Scientist: The target is a Ryr (ryanodine receptor) domain-containing protein from Alphaproteobacteria: MNSDSFQESLNSIARTVHEAVRAWSTAHGQSDIPNWDDAPEWMRASTYESVVRVIENAGMSGRELHQFWVEEKMRDGWQYGPTKSSEARAHPLMIPFDELPVTERLKDDLVVAIVRALTRQEGDILEPVFRPETIND

The starting nanobody is: QVQLQESGGGLVQPGGSLRLSCAASGSRLLGVPIGWYRQAPGKQREPVAISLLIRNIEYAEPVKGRFTISRDNAQNKVYLQMNSLKPEDTAVYYCWLENYLTKTESWGQGTQVTVSS

Here is the predicted structure of the unmutated complex.
């Protein structure tokens, strides 16, 4: 089965998204984001999940991506708080998309744009446009 | 700690059907490779059906057209619908998943499927 090459493609897209978002955030005053290899597992997983959501829905928008993120946080016991706190499970971005700072809204759009750039549309879903060597050859 | 619990195995006559379930805890399934392996007496464990994403599914050749895997990411479950069962499908069926970031595999304890007259 070819699961390893497919997963490597998804992981490559997630790394690309993470680094692009890091550069975007740095350009807008956020300098504390670690690179992909130094990022904690929860941060890499969050980016990976965003990539998967866009891949599984070719019409995904930045707005919808944000809404799913909020829903997942709520399911995990998080709520709005003015300062991010893992201890209190509070996050300042757990607000409606239209209330987000412009830089945060554009960040969600950037994620969607990058995933679309590294995939092609196949009906309702996206497929990675690159494939590592398959195990079957 | 990821834990996998299978259910739905049993004894069935040739041509019959069974539906296996696997409940996962300790991990969300979105984007996680998950599926089923089996091991018949005297044979090595082999993949049966792997779901990479909801619509990215791989089946072993002997089960294509007879078995169907599905996943429910919201309920953290994966299923294997086994139709047109044959005596050669007799095996212990194991639920399996892999954390794609760490490559750590998790296995269930297995559920016996016996296809016999």
């Amino acid at each position: 089965m070819n699961s390893d090459s497919f997963q490597e493609s998804l992981n490559s897209i997630a790394r690309t998204v993470h680094e692009a978002v890091r550069a975007w955030s740095t350009a807008h005053g956020q300098s504390d984001i670690p690179n992909w290899d130094d990022a904690p597992e929860w941060m890499r997983a969050s980016t990976y999940e965003s990539v998967v959501r866009v891949i599984e829905n070719a019409g995904m928008s930045g707005r919808e991506l944000h809404q799913f993120w909020v829903e997942e946080k709520m399911r995990d016991g998080w709520q709005y708080g003015p300062t991010k706190s893992s201890e209190a499970r509070a996050h300042p971005l757990m607000i409606p998309f239209d209330e987000l700072p412009v830089t945060e809204r554009l960040k969600d759009d950037l994620v969607v744009a990058i995933v679309r750039a590294l995939t092609r549309q196949e009906g309702d879903i996206l497929e990675p446009v690159f494939r590592p060597e398959t195990i079957n050859d | 700690q990821v834990q996998l619990q299978e259910s739905g195995g049993g004894l069935v006559q040739p041509g019959g059907s069974l539906r296996l379930s696997c409940a996962a805890s300790g991990s969300r399934l979105l984007g996680v490779p998950i599926g089923w392996y089996r091991q018949a007496p005297g044979k090595q464990r082999e993949p049966v059906a792997i779901s990479l994403l909801i619509r990215n599914i791989e089946y072993a050749e002997p089960v294509k057209g007879r078995f169907t895997i599905s996943r429910d990411n919201a309920q953290n479950k994966v299923y294997l619908q086994m139709n047109s069962l044959k005596p050669e499908d007799t095996a212990v069926y194991y639920c399996w998943l892999e954390n794609y970031l760490t490559k750590t595999e998790s296995w269930g304890q297995g559920t016996q499927v016996t296809v016999s007259s």

How does it sit?

Colleague: Mostly against the target's helices. Numbering each chain sequentially, CDR1 meets target Y48, E49, V52 and R53, CDR2 covers F6, L10 and E56, and CDR3 reaches R44, A45 and Y48. Every structure and effect here comes from a computed model of the interface, none from measurement.

Scientist: I'll name substitutions by binder position, and you name their target partners. Does the first trial, I54->R, E98->R and Y100->F, impair binding?

Colleague: No, predicted binding improves, making this the current lead. In CDR2, R54 keeps the backbone hydrogen bond to E56, adds another to that residue's backbone and forms a salt bridge with D124. In CDR3, R98 has no steady partner but removes a like charge near D4, while F100 trades Y48 for Q7 and N11. Better charge matching may explain the gain.

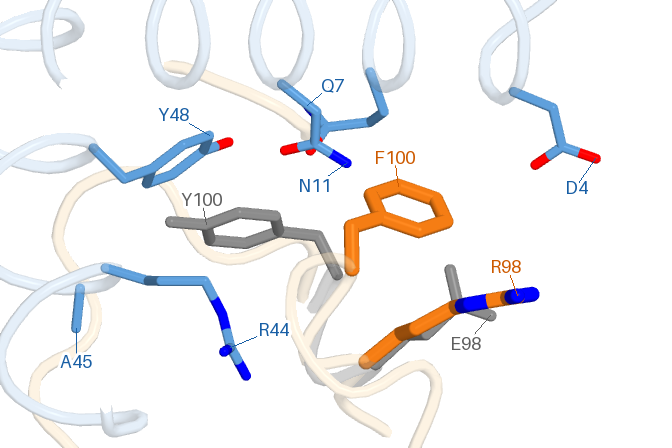
Y100->F and E98->R near target D4, Q7, N11 and Y48, with old side chains gray, new ones orange and target residues blue. Throughout, dashed lines are the polar contacts of just the one model drawn; some don't hold up in repeat predictions, and the text doesn't count them.

Scientist: How do G31->I and E58->I affect the bound state?

Colleague: It is predicted to be destabilised. In CDR1, glycine's backbone hydrogen bond to Y48 gives way to a glancing contact with V52. Position 58 in CDR2 goes from grazing M1 and S3 to resting on I135. The pose shifts too, so neither substitution can be singled out.

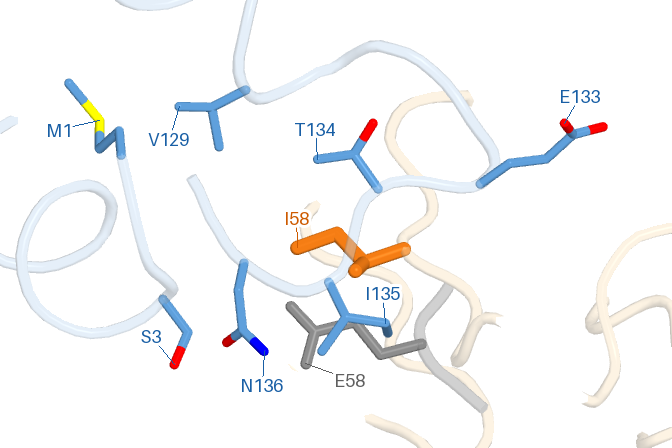
E58->I with target M1, S3 and I135.

Scientist: Is the variant with P33->I, R54->K and K103->E a poorer binder than the current lead?

Colleague: Yes, poorer by prediction. K54 keeps only the backbone bond to E56, perhaps because lysine lacks arginine's reach and hydrogen-bonding range. I33 in CDR1 loosens the contact with Q7, and E103 in CDR3 gives up a salt bridge to E8. Binder G31 also loses its bond to Y48, despite new packing elsewhere on M1 and F6.

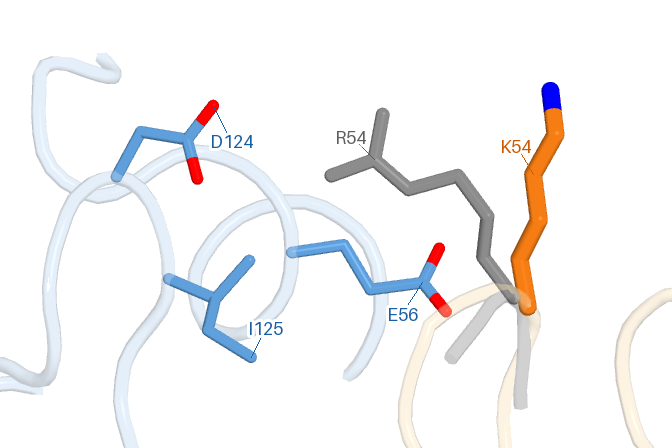
R54->K with target E56, D124 and I125.

Scientist: Are L30->I and E58->I deleterious?

Colleague: No, they are predicted to be advantageous, and both are carried forward. I30 in CDR1 lies against E49, V52 and R53, as leucine did. I58 now settles on M1, a plausible partner for a hydrophobic side chain, and binder L101 gains E41 as the pose shifts. E58->I also appeared in a losing pair, so context seems to matter.

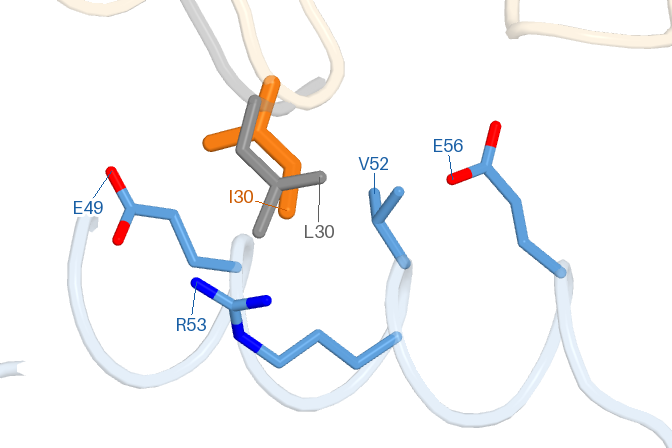
L30->I with target E49, V52 and R53.

Scientist: With I30->V and L52->F, is binding tighter or looser?

Colleague: Looser, in the model. The shorter V30 keeps E49 and V52 but loses R53. F52 in CDR2 retains S3 and F6 and adds P128, while the shifted binder picks up F130. Those additions apparently don't compensate.

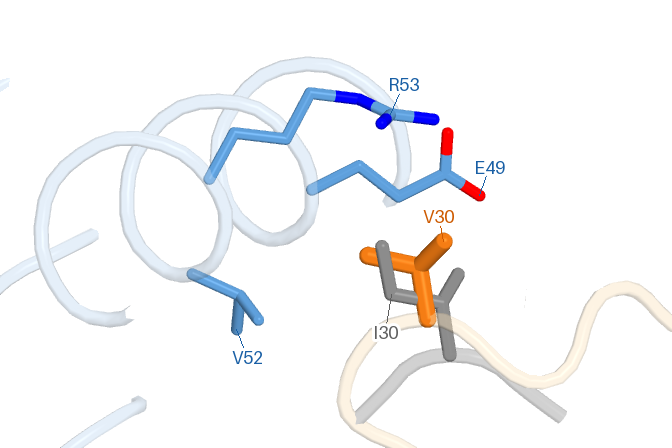
I30->V with target E49, V52 and R53.

Scientist: Do R54->L and R98->Y impair binding?

Colleague: Yes, predicted binding is severely impaired. In the current lead, R54 hydrogen-bonds to E56 and R98 now pairs with D4. The variant has no reliable placement, so its contacts are unknown, but removing both positive charges beside acidic residues is a plausible cause.

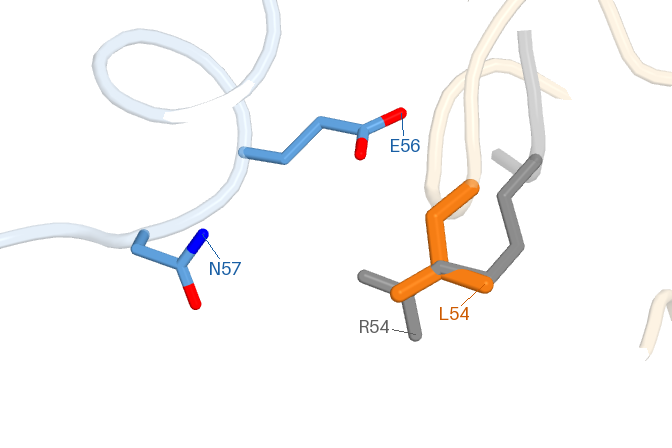
R54->L with target E56 and N57.

Scientist: What do G31->L, P33->D and R54->M do to the bound state?

Colleague: They are expected to destabilise it. L31 exchanges the backbone bond to Y48 for packing on A45, Y48 and E49, while D33 lets go of Q7. M54 abandons E56 for F6, V52 and I55. The pose moves, and binder L52 loses S3 and F6, so the new hydrophobic contacts may come at the expense of established ones.

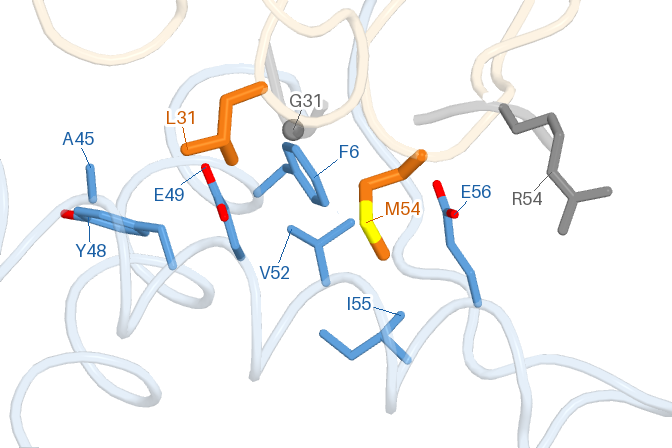
R54->M and G31->L with target F6, Y48, V52 and E56.

Scientist: Do L53->Y and L101->I make a poorer binder?

Colleague: Yes, a far poorer one is predicted. L53 in CDR2 was nestled among F6, L10, V52 and E56, and L101 in CDR3 lay on E41 and A45. No dependable pose emerges. Tyrosine may be too bulky for that patch, though isoleucine could share the blame.

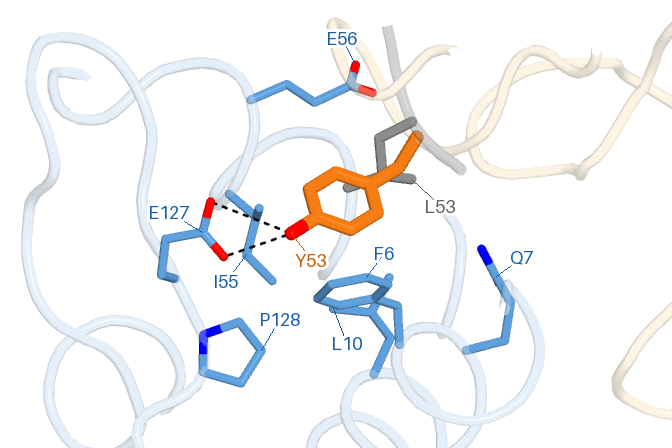
L53->Y with target F6, L10, I55 and E56.

Scientist: Are P33->I and L101->V deleterious?

Colleague: No, the prediction favors them, and this becomes the current lead. I33 keeps proline's contact with Q7. The smaller V101 adds R44 and Y48 to E41 and A45, suggesting a closer fit to that helix. As the pose shifts, binder F100 gains L10 and a backbone bond to Q7, and I58 reaches N2, although G31 and R54 each lose a hydrogen bond.

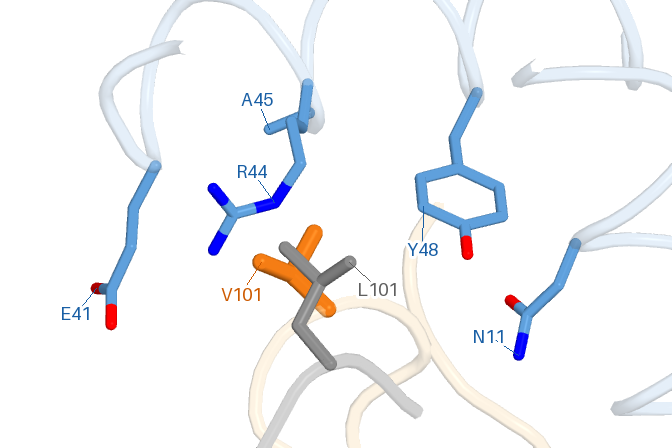
L101->V with target E41, R44, A45 and Y48.

Scientist: Tighter or looser with G31->I and I57->L?

Colleague: Tighter, as computed, so both stay. I31 leans on E49, while position 57 in CDR2 has no lasting contact either way. G31->I was in an earlier losing pair, but glycine then had a bond to Y48 to lose. Here it has none, which may explain the difference.

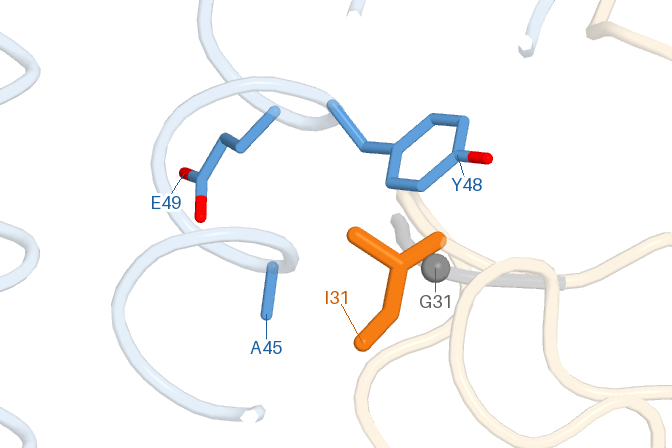
G31->I with target A45, Y48 and E49.

Scientist: Do L52->R and V101->I impair binding?

Colleague: Yes, heavily, according to the prediction. R52 keeps F6 and hydrogen-bonds to the backbone of M1 and N2, but gives up S3. I101 loses E41, and binder I58 loses N2. A charge may sit poorly beside F6, or isoleucine may fit less well than valine.

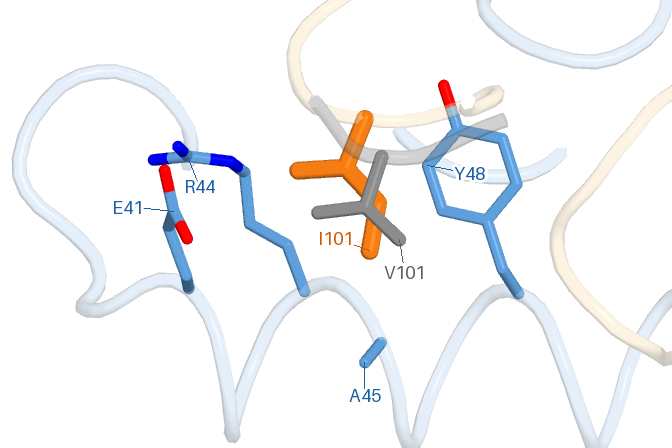
V101->I with target E41, R44, A45 and Y48.

Scientist: How does the bound state respond to L52->H and L53->P?

Colleague: It is predicted to be greatly destabilised, with no trustworthy pose. The two leucines covered S3, F6, V52, I55 and E56. Histidine is more polar and proline constrains the backbone, so together they probably disrupt this largely hydrophobic contact.

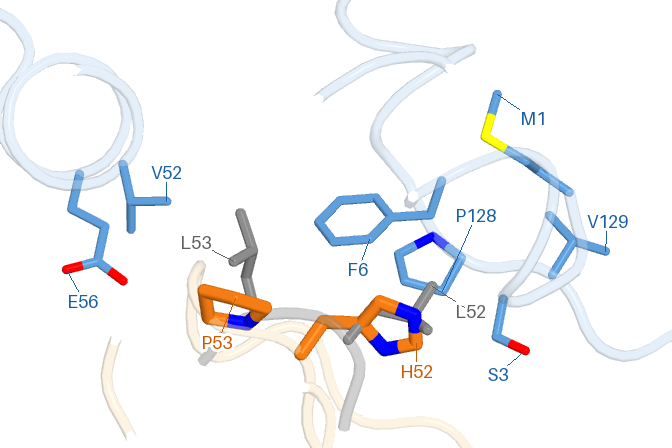
L53->P and L52->H with target S3, F6, V52 and E56.

Scientist: Is the variant with I58->V and R98->A a poorer binder?

Colleague: Yes, much poorer in the model. V58 loses N2 and only brushes M1. A98 cannot form the salt bridge with D4 and just grazes Q7. Nearby, binder F100 loses its bond to Q7 and V101 loses R44, hinting that the salt bridge helps position CDR3.

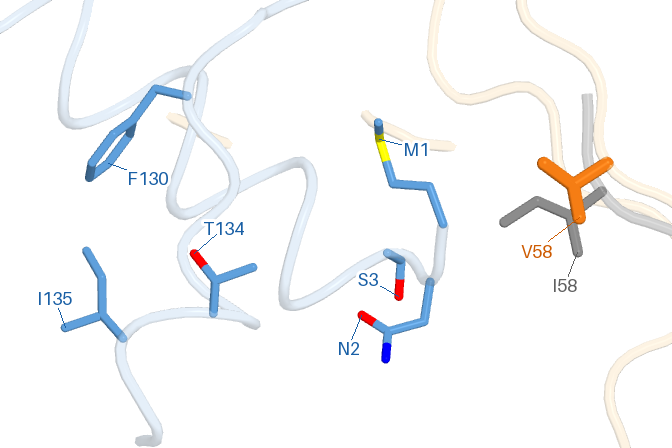
I58->V with target M1, N2 and S3.

Scientist: Are N99->D and K103->E deleterious?

Colleague: No, they are predicted to help, giving a new current lead. In CDR3, D99 gains only a faint contact with Q7. Where K103 merely skimmed Q7, E103 rests against it and hydrogen-bonds to N11, whose amide suits a carboxylate. Binder I31 also gains Y48. Unlike the earlier trial with K103->E, no salt bridge to E8 is sacrificed.

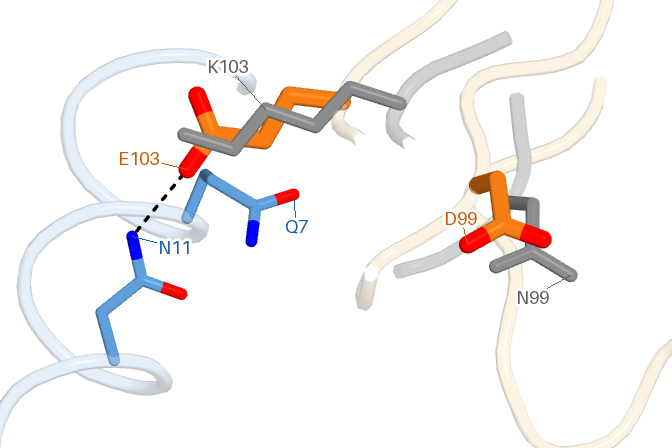
K103->E and N99->D with target Q7 and N11.

Scientist: Do L53->F and F100->Y give a tighter or looser binder?

Colleague: A much looser one is predicted. Y100 keeps phenylalanine's contacts with F6, L10, Y48 and Q7, whereas F53 loses I55. The pose shifts toward F130 and P132, pulling binder I30 off R53, and I33 and L52 off S3. Bulk at 53 is the likelier cause, though it isn't tested alone.

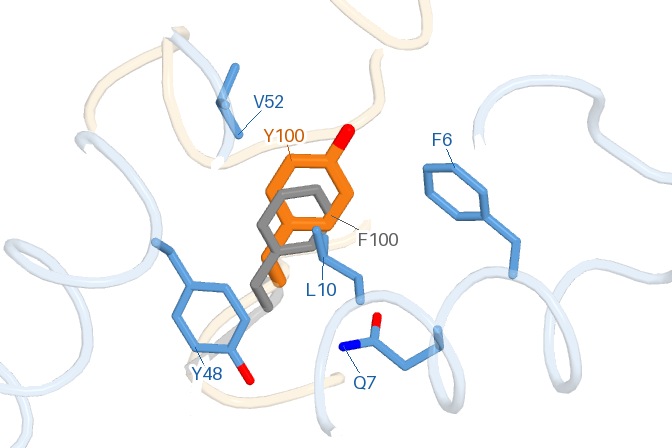
F100->Y with target F6, Q7, L10 and Y48.

Scientist: Which design is best overall?

Colleague: The lead that gained N99->D and K103->E, with a confidently modelled interface and far better predicted binding than the start: QVQLQESGGGLVQPGGSLRLSCAASGSRLIIVIIGWYRQAPGKQREPVAISLLRRNLIYAEPVKGRFTISRDNAQNKVYLQMNSLKPEDTAVYYCWLRDFVTETESWGQGTQVTVSS

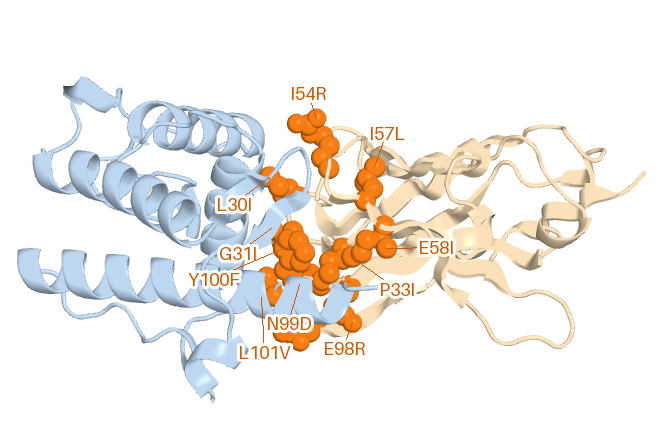
The final complex, with the target pale blue, the binder pale orange and side chains that differ from the start as orange spheres.

Scientist: So what does this target want from a binder?

Colleague: The predictions favor hydrophobic side chains fitted to its helices: leucines at binder 52 and 53 over target F6 and V52, phenylalanine at 100 against F6, L10 and Y48, and compact valine at 101 beside R44 and A45. Isoleucines at 30 and 31 cover the area around E49, and those at 33 and 58 meet the target's N-terminal end. Around these, the predictions favor arginine at 54 by target E56, arginine at 98 opposite D4, and glutamate at 103 by N11.

They disfavor aromatics or proline at 53, bulky or polar replacements at 52, isoleucine at 101, shortening 30 or 58, and losing either arginine. Because substitutions came in groups, each preference is an inference, and several depend on the surrounding pose.